Engineer: How does an antibody grip a surface that mixes exposed hydrophobic side chains with charges of both signs? This site is on a type II toxin-antitoxin system RelE/ParE family toxin from Streptosporangiaceae.

The target sequence is: MAFTIILGSKIAEEQVDSLTDSEFAALMEVYETLRLVPENGEKLKREAPDGSAIRMITHRGIEVIYHIVGHAVEVVIIRVNRFPT

The starting Fv, with heavy chain (HC) and light chain (LC) each numbered sequentially, is: VH: DVQLQESGPSLVKPSQTLSLTCSVTGDSISRGMWSWIRKFPGNRLEYMGYVYTKDKGGYNPSLKSRISITRDTSKNQYYLDLNSVTTEDTATYYCANRELEYWGQGTLVTVSA VL: DIVLTQSPATLSVTPGNSVSLSCRASQSVSIFLHWYQQKSHESPRLLIKAVSTLQSGIPSRFSGSGSGTDFTLSINSVETEDFGMYFCQQDRGFQMTFGGGTKLEIK

Predicted starting complex, target first:
């Protein structure tokens, strides 16, 4: 089942917009994983307002914070952070 | 209830820039990725590219030197600019969401001297 | 570049008969293979998402199958409204491509 990626905040939008080309390519690779198996991300201690777990994946210097809206088959991106090198 | 509609000129001269607008209702364009596709005479479809954020998107490598896809979230519109057109760019142009679930009606653009 | 090859290019069928349309990818596209119908003077219509997921409003006579590089759209008991163009499309890694299409026409 392929999930739809939704950009869930203005902050996430600004973070994506600021990425370098290499970082953006890394984000697109994370999105391939999220479209297939979004449940593979590490659960964090916090929940989204709808009660779903907030999850995290790190990849090639990028940290992606998201939650899953299972009934809509959507992944909502909350944050896209740079990971210290 | 997502609806998309293309607008722009139907005739463009060679070497000019083809410029089209997609107007979106029923969803905010800031929440996802938004695409342009074209269909050539002979029923061949070509994905042209998408816009995601103000400065992020992706382009078909065959068009990379000539294409720009931009957006204006305040108008809920996004745009195609294709530079230096030739008669081989004659096609029906469609806007669509990233998942290609919702399509505009299409607009035929003819490139002719 | 992932090339999608559709066969046959044209398929003539009498209404009531069943058909299968083939799409072959030059390399694996995982489950990111989708099927579209386009009738004359209309925009493409998504029929099947991710190999086998029938979209809302699409008749149950349409089905999809396959994996990796080989995919099939099946139409059980073709109806007159089914004639038109059928395209496969892949979106693995956001490098989207379309197949060349199969024209389904009345025999």
């Amino acid at each position: 089942m392929a999930f739809t990626i939704i950009l869930g905040s203005k902050i996430a939008e600004e973070q994506v917009d600021s990425l370098t080309d290499s970082e953006f390519a890394a984000l697109m690779e994370v999105y391939e994983t999220l479209r297939l198996v979004p449940e593979n991300g590490e659960k964090l201690k916090r929940e989204a307002p709808d009660g779903s777990a907030i999850r995290m994946i790190t990849h090639r210097g990028i940290e992606v914070i998201y939650h899953i809206v299972g009934h809509a088959v959507e992944v909502v991106i909350i944050r896209v952070n740079r990971f210290p090198t | 209830d997502v609806q998309l509609q293309e607008s722009g000129p139907s005739l463009v001269k060679p070497s000019q820039t083809l410029s089209l607008t997609c107007s979106v209702t029923g969803d905010s364009i800031s929440r996802g990725m938004w695409s342009w596709i074209r269909k050539f005479p002979g029923n061949r479809l070509e994905y042209m590219g998408y816009v995601y954020t103000k400065d992020k998107g992706g382009y078909n490598p065959s068009l990379k030197s000539r294409i720009s896809i931009t957006r204006d979230t305040s108008k809920n519109q996004y745009y195609l600019d294709l530079n230096s057109v030739t008669t081989e760019d004659t096609a029906t142009y469609y806007c669509a969401n990233r998942e290609l679930e919702y399509w505009g009606q299409g607009t035929l653009v003819t490139v002719s001297a | 570049d992932i090339v999608l090859t559709q066969s046959p290019a044209t398929l003539s069928v009498t209404p009531g008969n069943s058909v299968s349309l083939s799409c072959r990818a030059s390399q694996s596209v995982s489950i990111f293979l989708h099927w579209y119908q386009q009738k004359s003077h209309e925009s493409p219509r998504l029929l099947i998402k991710a190999v086998s997921t029938l979209q809302s409003g699409i008749p149950s006579r349409f089905s999809g199958s396959g994996s990796g590089t080989d995919f099939t759209l099946s139409i059980n008991s073709v109806e007159t409204e089914d004639f038109g163009m059928y395209f496969c499309q892949q979106d693995r890694g956001f490098q989207m491509t379309f197949g060349g299409g199969t024209k389904l026409e009345i025999k």

Analyst: It has to cover the nonpolar patches while giving buried polar groups new partners. All structures and outcomes here are computed predictions, not assay measurements.

Engineer: What does HC D55P do, in CDR-H2?

Analyst: The variant ranks far lower. Asp55 donates a backbone hydrogen bond to target Asp17, which proline, lacking an amide hydrogen, cannot do. Despite new contacts elsewhere, HC Lys56 also loses its bond to Asp17, and HC Arg71 its salt bridge to target Glu13.

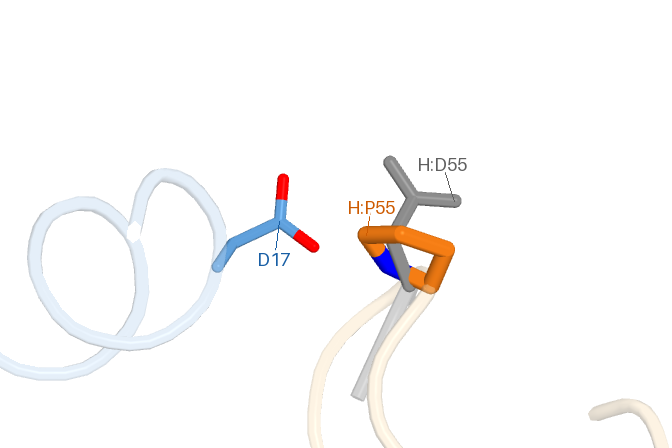
HC D55P beside target Asp17, with the old side chain gray, the new one orange and the target blue. Each close-up shows one of several predicted models, with close polar atoms joined by dashes; the description keeps to bonds found in a majority of the models.

Engineer: And HC D55S?

Analyst: The modelled interaction gets stronger, making this the baseline. Serine keeps the backbone bond and adds hydrogen bonds to target Asp17's side chain and backbone. Removing a negative charge beside that carboxylate probably helps too.

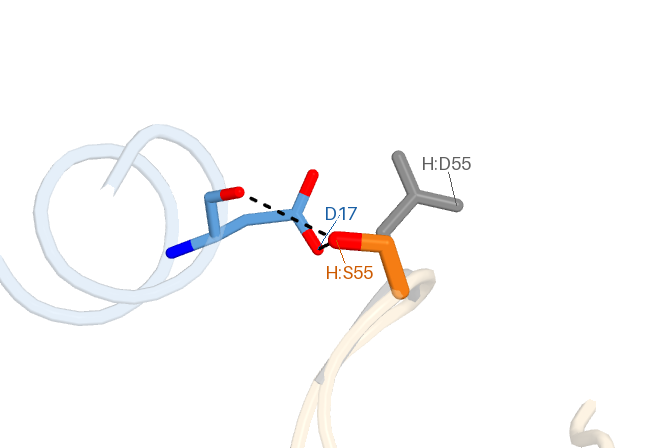
HC D55S with target Asp17.

Engineer: What about HC K54R, next door?

Analyst: It ranks about the same and is not kept. Arginine retains lysine's backbone bond to target Asp17 and adds packing and a salt bridge, without evident benefit.

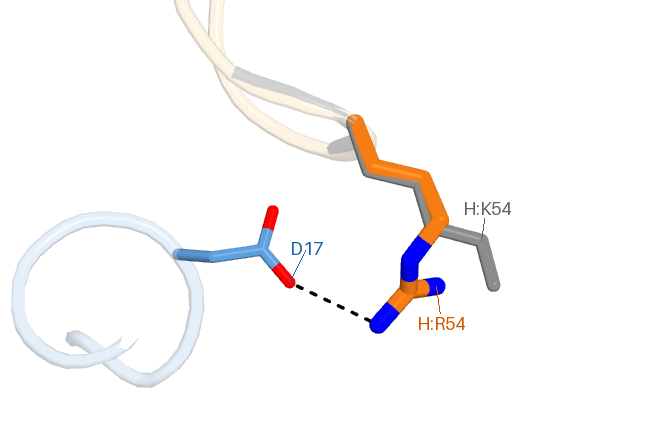
HC K54R with target Asp17.

Engineer: How does HC S30P fare, in CDR-H1?

Analyst: The ranking hardly moves, so serine stays. Both residues only graze target Leu7 and Glu13.

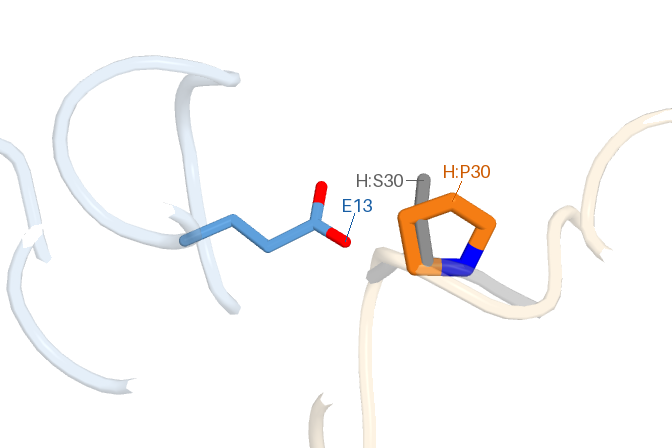
HC S30P with target Glu13.

Engineer: What happens with HC R98Q, in CDR-H3?

Analyst: It ranks higher and joins Ser55 in the baseline. Arg98 sits near target Arg35, positive against positive. Neutral glutamine likely relieves that repulsion, and it hydrogen-bonds to the backbone of target Ile5. LC Phe32 and Arg92 also gain packing against target Glu32.

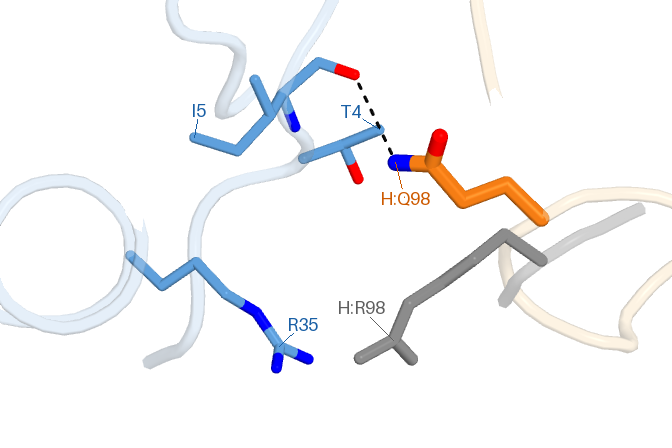
HC R98Q with target Thr4, Ile5 and Arg35.

Engineer: What does HC S55R give?

Analyst: It ties with the baseline, which keeps serine. Arginine preserves the backbone bonding and forms a salt bridge with target Asp17, while HC Lys56 loses its hydrogen bond there. Position 55 seems to need an amide hydrogen and no negative charge, with positive charge optional.

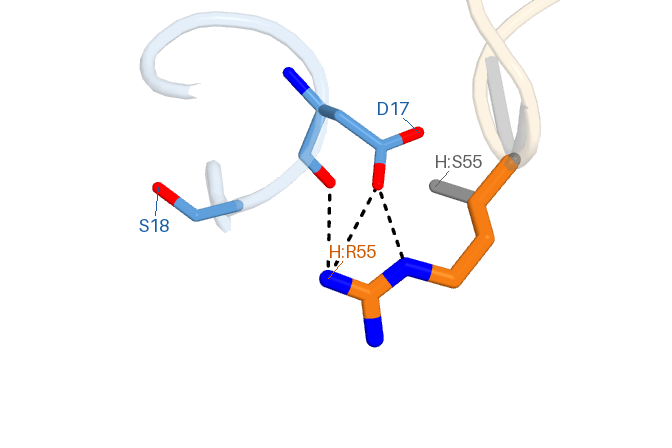
HC S55R with target Asp17 and Ser18.

Engineer: And HC S30D?

Analyst: The ranking is essentially unchanged, and serine remains. Aspartate brings a like charge near target Glu13, but this peripheral position apparently tolerates it.

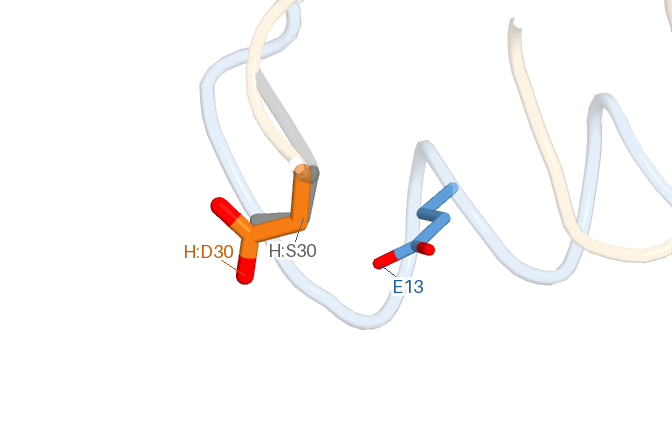
HC S30D with target Glu13.

Engineer: What about LC I31L, in CDR-L1?

Analyst: It comes out level and is not adopted. Isoleucine lies against target Ala2 and Leu36, whereas leucine keeps only the Leu36 contact.

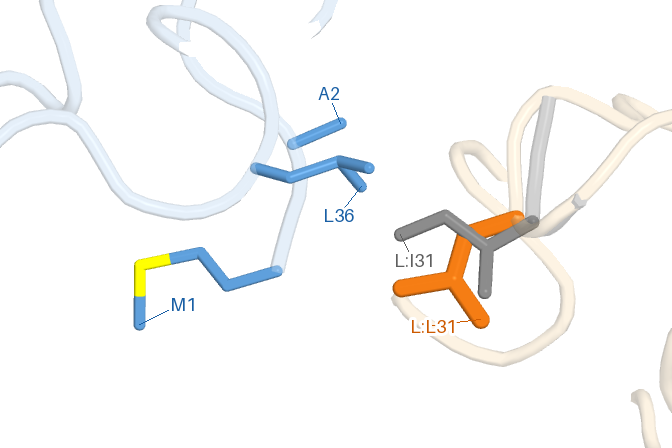
LC I31L with target Met1, Ala2 and Leu36.

Engineer: How does the neighbouring LC F32Q do?

Analyst: The modelled interaction gets weaker, so phenylalanine stays. Its ring rests against target Ala2, Glu32, Arg35 and Leu36. Glutamine hydrogen-bonds to Glu32 but packs only against Leu36. HC Gln98's bond to target Ile5 and LC Arg92's salt bridge to Glu32 also disappear, suggesting that the broad ring supports the surrounding contacts.

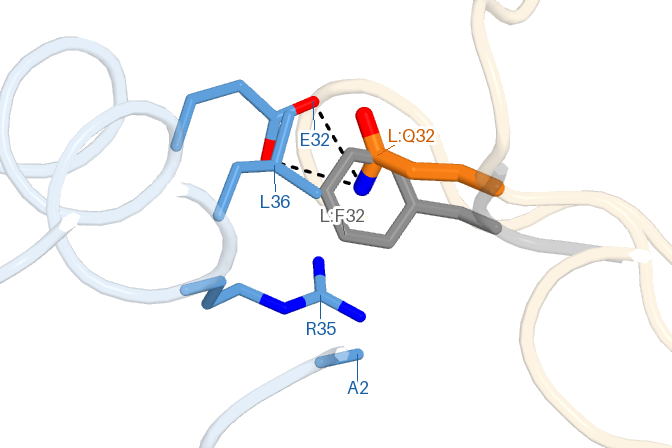
LC F32Q with target Ala2, Glu32, Arg35 and Leu36.

Engineer: And LC I31V?

Analyst: It ranks alongside the baseline, which keeps isoleucine. The shorter valine loses target Ala2 and only brushes Leu36, so this packing seems to contribute little.

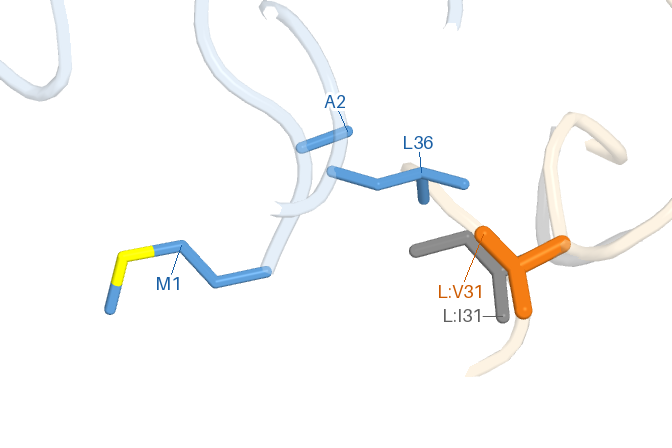
LC I31V with target Met1, Ala2 and Leu36.

Engineer: What does HC Q98F do?

Analyst: This variant ranks lower and is dropped. Phenylalanine cannot replace glutamine's hydrogen bond to the backbone of target Ile5, and finds no stable contact of its own. Being neutral is apparently not enough here.

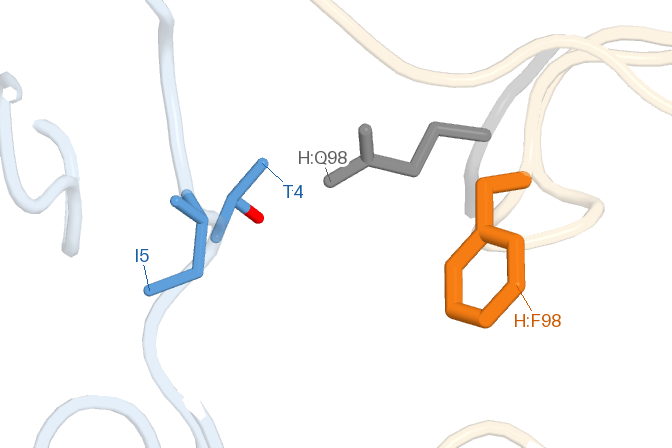
HC Q98F with target Thr4 and Ile5.

Engineer: What about HC E99L, one position along?

Analyst: The modelled interaction gets weaker, and glutamate stays. Both side chains pack against target Thr4, so the direct contact does not explain it. LC Phe32 and Arg92 lose their packing against target Glu32, which may indicate a shift across the interface.

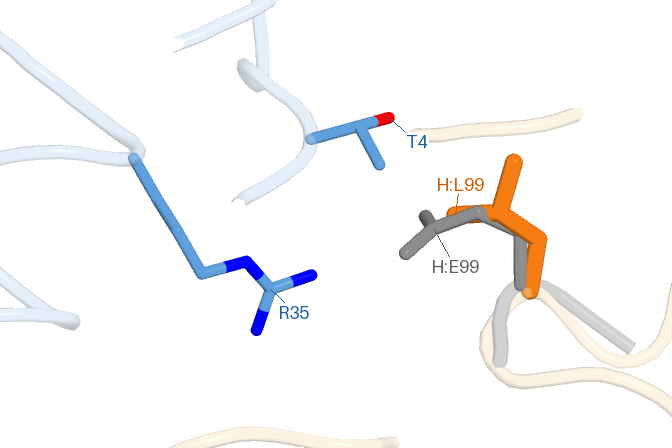
HC E99L with target Thr4 and Arg35.

Engineer: Back in CDR-H2, how does HC Y52E fare?

Analyst: It ranks far lower and is discarded. Tyrosine nestles among target Leu7, Val16, Phe24 and Tyr31, hydrogen-bonding to that tyrosine. With glutamate, the model cannot place the antibody reliably, so the new contacts are unknown. Burying a carboxylate in that hydrophobic patch is probably costly.

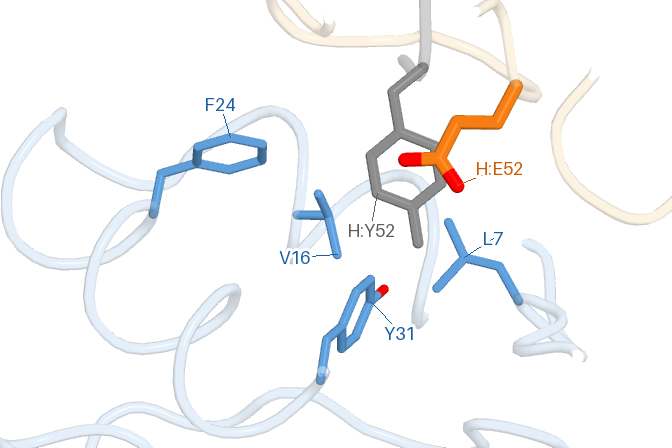
HC Y52E with target Leu7, Val16, Phe24 and Tyr31.

Engineer: And HC Y52L?

Analyst: It ranks lower, so tyrosine remains. Leucine still meets target Leu7 and Phe24, but loses Val16, Tyr31 and the hydrogen bond. Hydrophobicity seems to do part of the job, with the ring's reach and its hydroxyl supplying the rest.

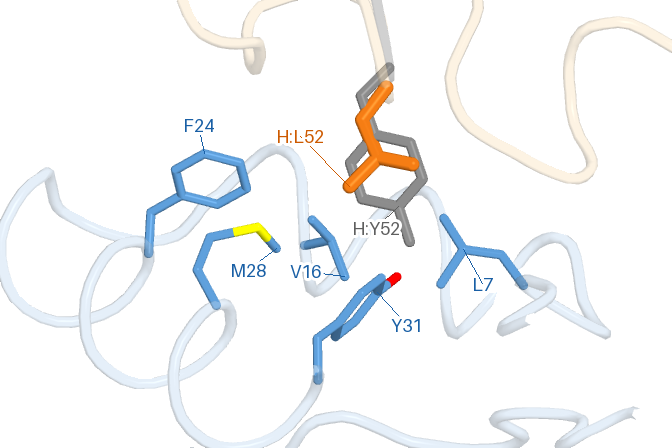
HC Y52L with target Leu7, Val16, Phe24, Met28 and Tyr31.

Engineer: What happens with HC K56Y?

Analyst: The modelled interaction gets weaker, and lysine stays. Lysine bonds to the backbone of target Asp17 and Leu19 while lying against Leu19 and Phe24. Tyrosine keeps that packing and the Leu19 bond, and adds bonds to target Thr20 and Asp21. However, both it and HC Ser55 lack the bond to Asp17's backbone. That loss, or the missing positive charge, may outweigh the additions.

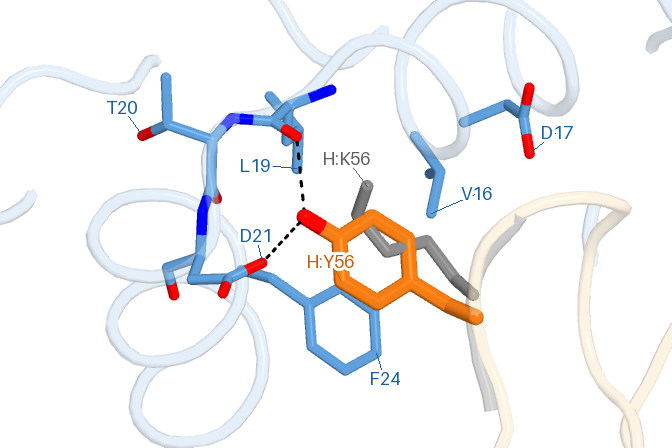
HC K56Y with target Val16, Asp17, Leu19, Thr20, Asp21 and Phe24.

Engineer: And LC D91N, in CDR-L3?

Analyst: The ranking holds steady, and aspartate is retained. Asparagine keeps the backbone bond to target Arg35 and replaces the salt bridge with a hydrogen bond, which seems to serve about as well.

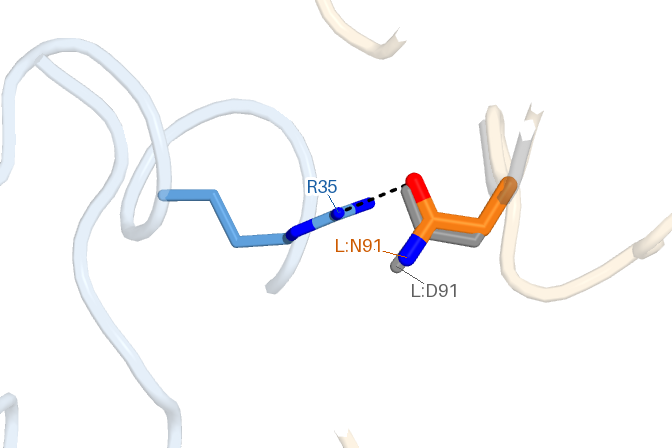
LC D91N with target Arg35.

Engineer: Which design is best overall?

Analyst: The one carrying HC D55S and R98Q. It ranks far higher than the start, and its interface is predicted with confidence.

Its sequence is: VH: DVQLQESGPSLVKPSQTLSLTCSVTGDSISRGMWSWIRKFPGNRLEYMGYVYTKSKGGYNPSLKSRISITRDTSKNQYYLDLNSVTTEDTATYYCANQELEYWGQGTLVTVSA VL: DIVLTQSPATLSVTPGNSVSLSCRASQSVSIFLHWYQQKSHESPRLLIKAVSTLQSGIPSRFSGSGSGTDFTLSINSVETEDFGMYFCQQDRGFQMTFGGGTKLEIK

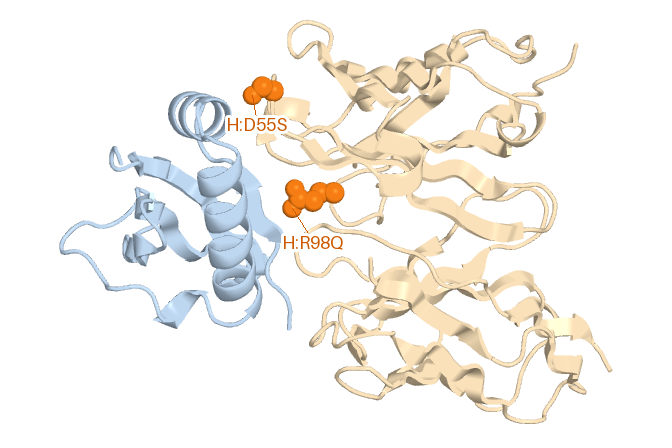
The final complex, with the target pale blue, the binder pale orange and the side chains that differ from the start as orange spheres.

Engineer: So what does this target want from a binder?

Analyst: The predictions favor aromatic rings at two places: tyrosine at HC 52, filling the patch formed by target Leu7, Val16, Phe24 and Tyr31, and phenylalanine at LC 32, spanning target Ala2, Glu32, Arg35 and Leu36.

Around target Asp17, they favor hydrogen-bond donors, with serine or arginine at HC 55 and lysine at HC 56. They also favor neutral, polar glutamine at HC 98, reaching the target's Ile5 backbone, and glutamate over leucine at HC 99. LC 91 can meet target Arg35 with either aspartate or asparagine, while HC 30, HC 54 and LC 31 tolerate the substitutions tried.

The predictions argue against like charges facing Asp17 or Arg35, proline where the backbone donates a hydrogen bond, and a carboxylate in the hydrophobic patch. Extra salt bridges to Asp17 bring no predicted gain once its hydrogen bonds are supplied.